The binder covers a stretch of a YopX family protein from Carnobacterium maltaromaticum, where strands present aromatic rings and threonines among many acidic side chains.

Target sequence: MREIEFRAFVKETRKMKKVVSVDFILKKIEIWLGIQMKILEFDEVELMQFTGIKGYTREGSEEQGVYQGDSITIFQESLPAGYYLEEYITGIVDLDETGTAFIIKNAKIESLNENIPRNDGDMEISLNVPSDEDLKEVFLHHFDLTPDDVTINGNIHDNPELLEEAK

Starting binder: SVDQLIKLVEAIAKKNNVDPKDVEEIKRIIESFRGVKTEEDFKRAYELVDEAIEILKRNGVPLYRLPVFFAAFQKLMLKLRHQ

Computed backbone of the complex, before any changes:
């Protein structure tokens, strides 16, 4: 069962904060500042939804939730036609154009193929870049991910340079 | 595995024409990961991977490719922690 959780970017302070509660009647958001709680109006923050997927940040050794605005790299391995394939898919997590599903937006896909060794014993490994159309919306629910398959690189608010990489 | 991470670096280096001396330095860093066992070893490994990433950056490796290298390293570290 996916937990309903949010993260808030506070516009005034430009800080990412954990959301403690959302009051939809009073239109208030309660955030944790580390030593106390604070109540904010909806228009004072950018809310980001938890995707239901977990991974690991570089700063921590424990699982962390993946939220809208996170940059992630997911790892997949397979044996298409009996050949070993590793795939790494990197991009920014967001909702799709309709707002109904979580995607990796403008994804970059890198792959390593293990081919039959050549006569000299070398293995040929290559990196592939799929078409721009394939990269537009890569749906997270398409994958069967464990947290060990997901690296959280940062997010667009704490690491704005990641938006440039996504172009 | 360490060997798979080396293969990944070799592929990146070939595609981006990384200086052979820098490729050998990165490989030495990756070889040091074979013995990672203690928390101190893990801490040092994370410091060393940052050095490898800086080497790739100065060789002009595109920024979108650097997370791939780190993700491969992170998967190795998680495998070692869980064994």
């Amino acid at each position: 069962m996916r937990e309903i959780e949010f993260r808030a970017f506070v516009k005034e302070t430009r800080k990412m904060k954990k959301v403690v509660s959302v009051d939809f009647i009073l239109k208030k958001i309660e955030i944790w500042l580390g030593i106390q709680m604070k109540i904010l109006e909806f228009d004072e923050v950018e809310l980001m939804q938890f995707t239901g997927i977990k991974g690991y940040t570089r700063e921590g050794s424990e699982e962390q939730g993946v939220y809208q605005g996170d940059s992630i790299t997911i790892f997949q391995e397979s044996l298409p036609a009996g050949y070993y394939l590793e795939e790494y898919i990197t991009g920014i997590v967001d909702l799709d154009e309709t707002g109904t599903a979580f995607i990796i937006k403008n994804a970059k896909i890198e792959s390593l193929n293990e081919n039959i060794p050549r006569n000299d014993g070398d293995m040929e490994i290559s990196l592939n870049v799929p078409s721009d159309e394939d990269l537009k919306e890569v749906f997270l629910h398409h994958f069967d991910l464990t947290p060990d398959d997901v690296t959280i690189n940062g997010n667009i608010h704490d690491n704005p340079e990641l938006l440039e990489e996504a172009k | 595995s360490v060997d798979q991470l080396i293969k990944l670096v070799e592929a990146i280096a070939k595609k981006n024409n990384v200086d052979p001396k820098d490729v050998e330095e990165i490989k030495r860093i990756i070889e040091s990961f074979r013995g990672v066992k203690t928390e101190e070893d893990f801490k040092r490994a994370y410091e060393l991977v940052d050095e490898a990433i800086e080497i790739l950056k100065r060789n002009g490796v595109p920024l979108y490719r650097l997370p791939v290298f780190f993700a491969a390293f992170q998967k190795l570290m998680l495998k070692l922690r869980h064994q």

The binder meets this surface mainly through its first and fourth helices. All structures and binding effects described here come from computation rather than experiment. Edited positions always belong to the binder.

## Round 1

With V to F at position 68 and H to R at position 82, predicted affinity falls. In helix 4, F68 lies against target Y88 and E110, as valine did, so its bulk finds no new partner. R82 turns a hydrogen bond with target D148 into a salt bridge and also bonds to target Y56. Neither edit is kept.

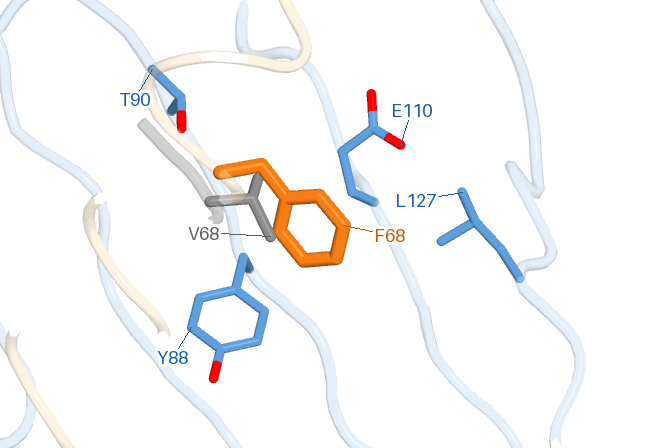
V to F at position 68 (old side chain gray, new orange), with target Y88, T90, E110 and L127 in blue. The close-ups each come from a single predicted structure, whose polar contacts are dashed; some don't hold up in repeat predictions, and the text doesn't count them.

## Round 2

Q to R at position 4, L to E at position 63 and H to R at position 82 likely make a tighter binder. In helix 1, glutamine only grazed the target, whereas R4 rests on target Y84 and forms salt bridges with E86 and E114. R82 again pairs with target D148. These charge matches may outweigh placing E63 beside the like-charged target E165. The variant becomes the current lead.

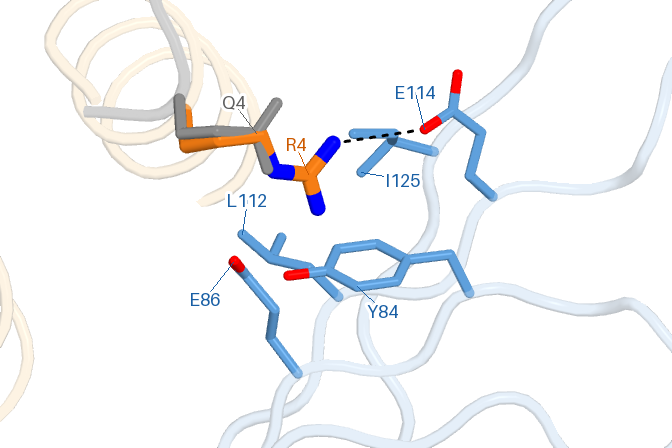
Q to R at position 4, with target Y84, E86 and E114.

## Round 3

Predicted binding after A to Y at position 11, I to F at position 12 and V to N at position 68 resembles that of the current lead. Y11 and N68 gain hydrogen bonds to target E110, which F12 just brushes, while binder A72 leaves target Y88. The added bonds may merely repay the cost of displacing water. The lead stands.

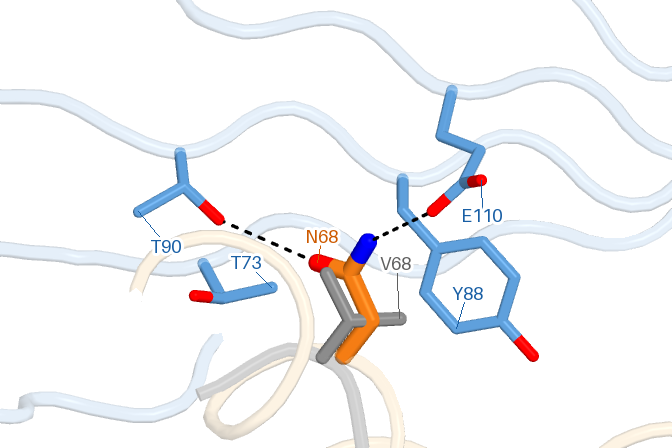
V to N at position 68, with target Y88, T90 and E110.

## Round 4

The variant with K to E at position 15, R to F at position 65 and Q to H at position 74 is predicted to bind far less tightly. F65 cannot keep arginine's salt bridge to target E110, and H74 trades a hydrogen bond with the target T57 backbone for contact with Y56. E15 newly touches target V129, but adds negative charge that probably suits this acidic surface poorly.

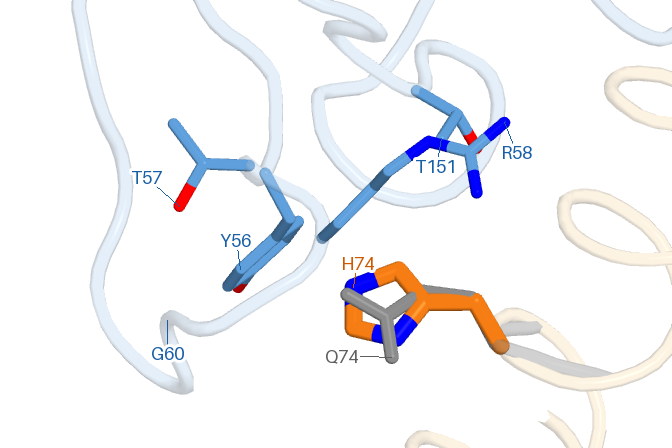
Q to H at position 74, with target Y56 and T57.

## Round 5

Modelled binding is reduced after L to M at position 8 and Y to K at position 64. M8 settles against target Y88 and L112, making fuller contact than leucine. However, Y64 lay along target K108, and its replacement only skims E110. Losing that ring may be the greater cost.

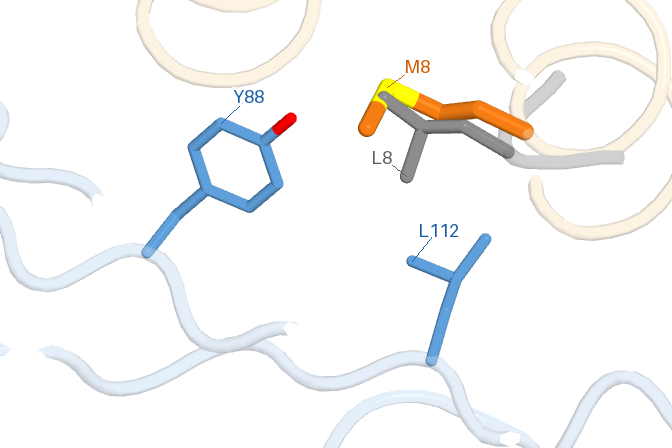
L to M at position 8, with target Y88 and L112.

## Round 6

With L to Q at position 8 and A to N at position 72, computed affinity drops sharply. Q8 reaches target L112, but N72 loses alanine's close fit to target Y88, and binder R4 slips off target Y84. Polar amides may be ill suited to this largely nonpolar patch.

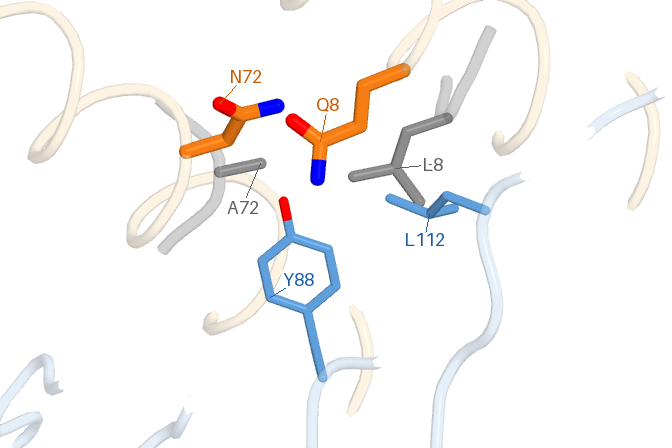
A to N at position 72 and L to Q at position 8, with target Y88 and L112.

## Round 7

R to N at position 4, F to L at position 70 and A to F at position 72 likely make a much looser binder. The prediction cannot place it reliably, so its new contacts are unknown. The edits remove the charge that paired with target E86 and E114, take a ring away from target R58 and add bulk beside target Y88.

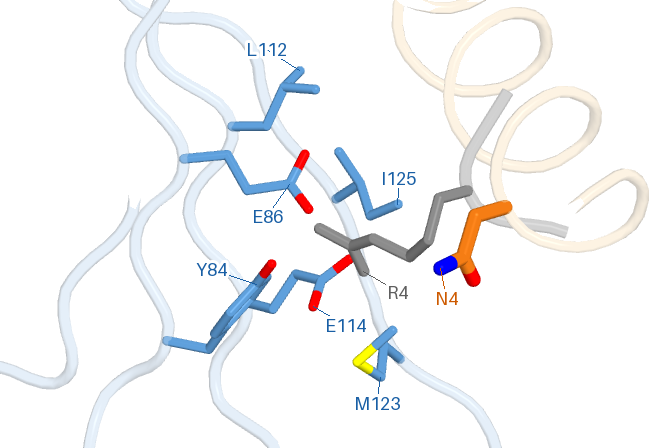
R to N at position 4, with target Y84, E86 and E114.

## Round 8

Predicted binding after P to N at position 67 and A to G at position 72 surpasses that of the current lead. Proline made only glancing contacts, while N67 hydrogen-bonds to target R58 and rests against N153. G72 recedes from target Y88, which binder L8 now meets, and binder D50 loses its salt bridge to target R58. Replacing proline may also relax helix 4. Both edits carry forward.

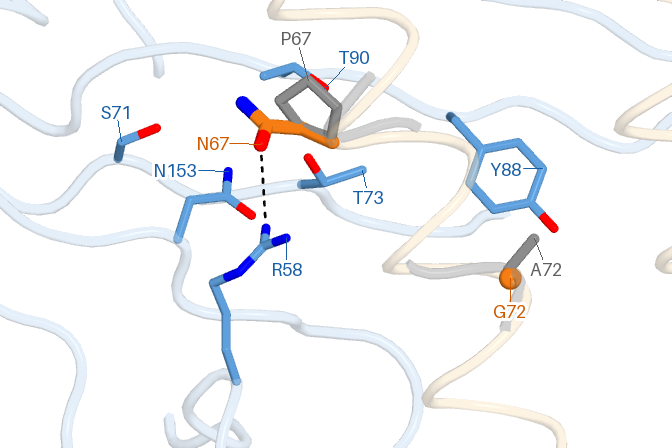
P to N at position 67 and A to G at position 72, with target R58, Y88 and N153.

## Round 9

The variant with Y to P at position 46 and F to Y at position 70 is expected to bind less tightly. Y70 gains a hydrogen bond to the target R58 backbone but leaves T151. P46 gives up a faint contact with the target's R58 loop and may distort helix 3.

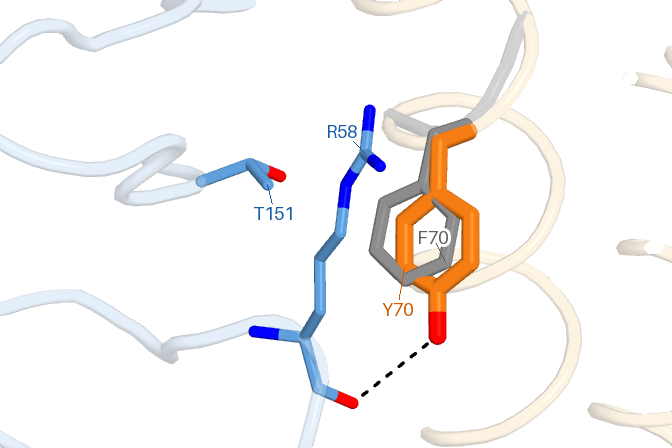
F to Y at position 70, with target R58 and T151.

## Round 10

Modelled binding is greatly reduced after Y to H at position 46, Y to E at position 64 and L to N at position 78. H46 hydrogen-bonds to the target R58 backbone, and N78 to target D148. Yet E64 hardly reaches target K108, whereas tyrosine covered both it and T90. The new bonds apparently cannot replace lost nonpolar surface.

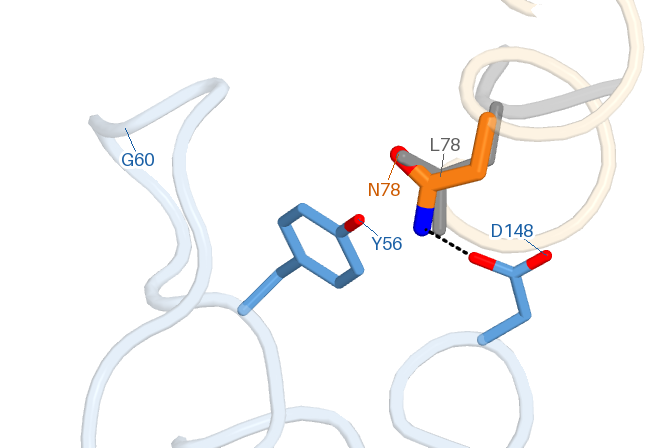
L to N at position 78, with target Y56 and D148.

## Round 11

With Y to K at position 64 and Q to E at position 74, predicted affinity falls steeply, and no dependable binding arrangement emerges. The ring against target T90 and K108 is gone again. Glutamate also lacks the amide donor that glutamine may have offered the target T57 backbone.

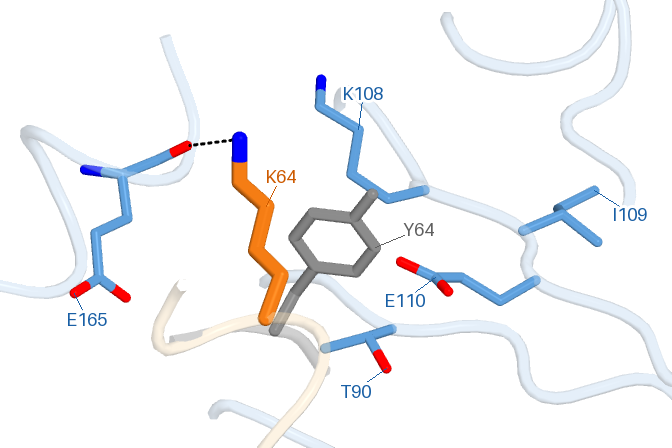
Y to K at position 64, with target T90, K108 and E110.

## Round 12

L to Y at position 8, Q to L at position 74 and R to N at position 82 likely loosen binding. Y8 exchanges contact with target Y88 for a hydrogen bond to E110, and L74 swaps its backbone bond for contact with target Y56 and T151. Salt bridges from binder positions 82 and 15 to target D148 and E110, respectively, disappear, which could account for the decline.

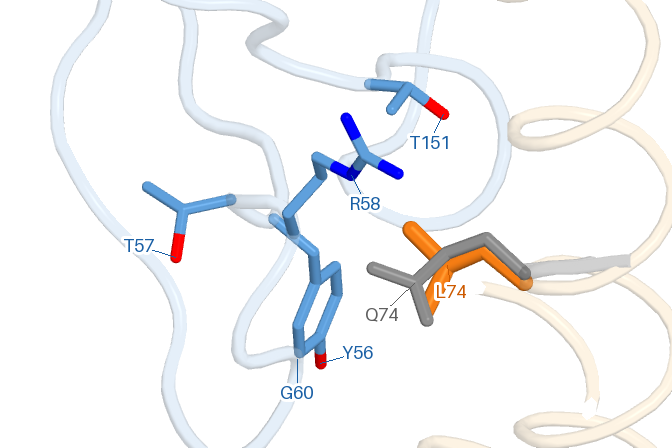
Q to L at position 74, with target Y56, T57 and T151.

## Round 13

Predicted binding after L to P at position 8 and A to G at position 71 trails far behind that of the current lead, and the binder's placement is uncertain. Both original side chains touched target Y88, with A71 also meeting T73. Proline and glycine can each destabilize a helix, so the fold itself may suffer.

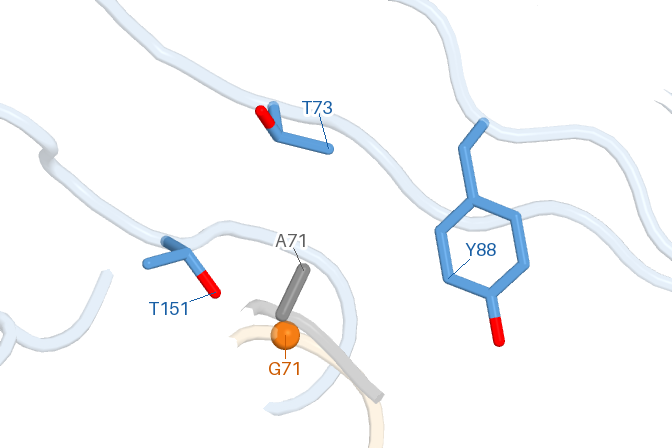
A to G at position 71, with target T73 and Y88.

## Round 14

The variant with K to R at position 7, Y to S at position 46 and K to D at position 75 is predicted to bind much less tightly. R7 shifts a salt bridge from target E114 to E86, and S46 sheds only marginal contacts. The likelier cause is D75, which abandons target F75 and D149 and brings negative charge near target D148.

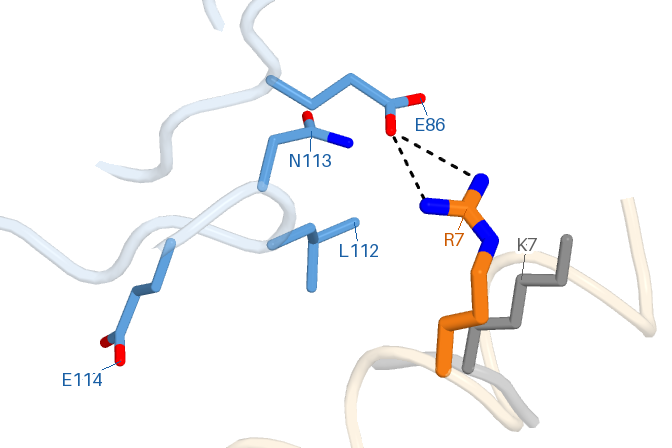
K to R at position 7, with target E86 and E114.

## Round 15

Modelled binding improves after E to L at position 63 and Q to F at position 74. Glutamate had no lasting partner, but the restored leucine nestles against target E161, L162 and E165, its backbone bonding to E165. F74 gives up the bond to target T57 and covers Y56 and T151. Burying more nonpolar surface plausibly explains the gain. This variant takes the lead.

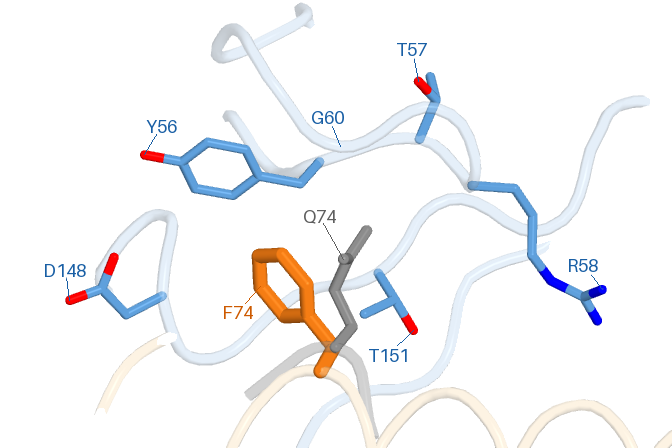
Q to F at position 74, with target Y56, T57 and T151.

## Round 16

With Y to F at position 46 and L to V at position 63, computed affinity declines. Position 46 still just grazes target R58. V63 keeps its hold on target E165 but no longer reaches E161 or L162, suggesting that leucine's length matters.

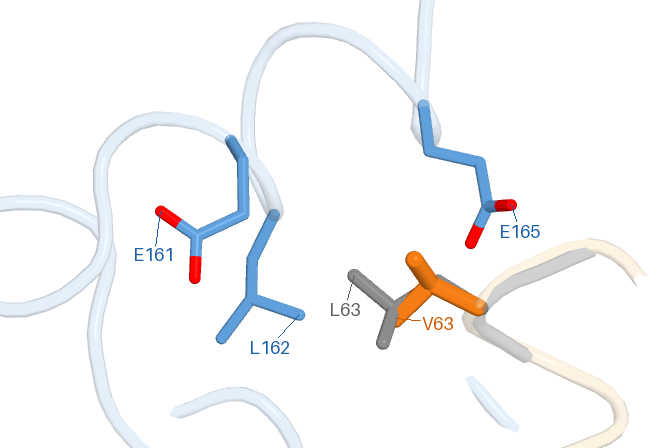
L to V at position 63, with target E161, L162 and E165.

## Round 17

R to Y at position 4, F to Y at position 70 and K to S at position 75 likely make a far weaker binder. Y4 hydrogen-bonds to target E86 and Y88 but forfeits arginine's salt bridges. Y70 stays against target R58, while S75 loses lysine's contacts with target F75, D148 and D149. Removing positive charge from both acidic patches is the probable cost.

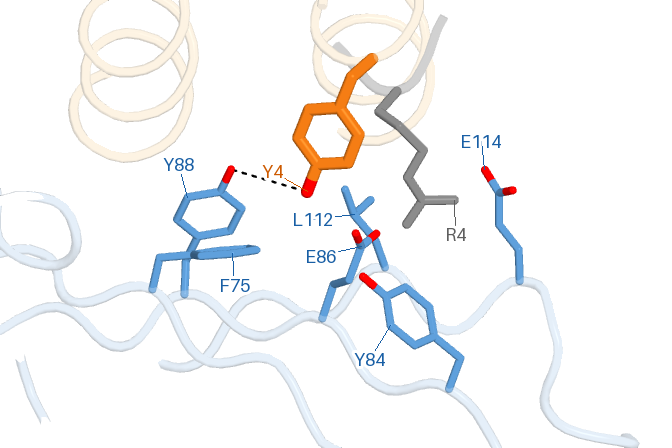
R to Y at position 4, with target E86, Y88 and E114.

## What the target wants

The best design comes from round 15 and is predicted to bind far better than the start. It carries the edits R4, N67, G72, F74 and R82, with the original L63 restored.

Final binder: SVDRLIKLVEAIAKKNNVDPKDVEEIKRIIESFRGVKTEEDFKRAYELVDEAIEILKRNGVPLYRLNVFFAGFFKLMLKLRRQ

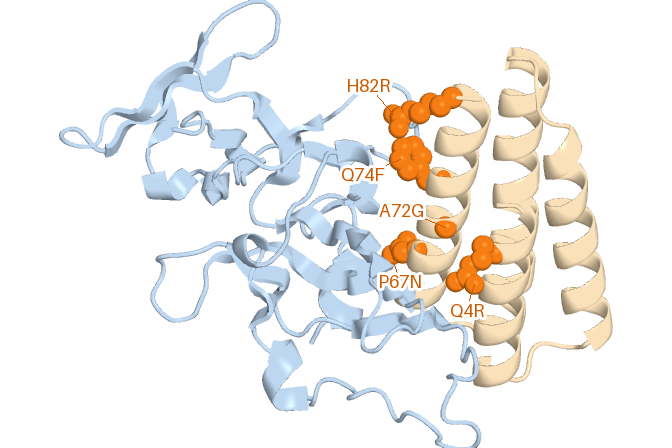
The final complex, with the target pale blue, the binder pale orange and side chains that differ from the start as orange spheres.

Because edits came in groups, individual contributions remain inferences. The predictions favor long, positive side chains facing the target's acids: binder R4 at E86 and E114, binder K15 and R65 at E110, binder K75 at D149 and binder R82 at D148.

They also favor close nonpolar contact. Binder L8, V68 and A71 surround target Y88, and binder L63 reaches target L162. Aromatic rings suit binder position 64 against target T90 and K108, position 70 against target R58, and position 74 against target Y56 and T151. Asparagine at binder position 67 works alongside a very small residue at 72.

The predictions argue against removing those positive charges, replacing binder Y64 with a charged residue, enlarging position 72, or putting proline into helices 1 and 3. Extra hydrogen bonds seldom appear to compensate for a lost salt bridge or a lost nonpolar fit.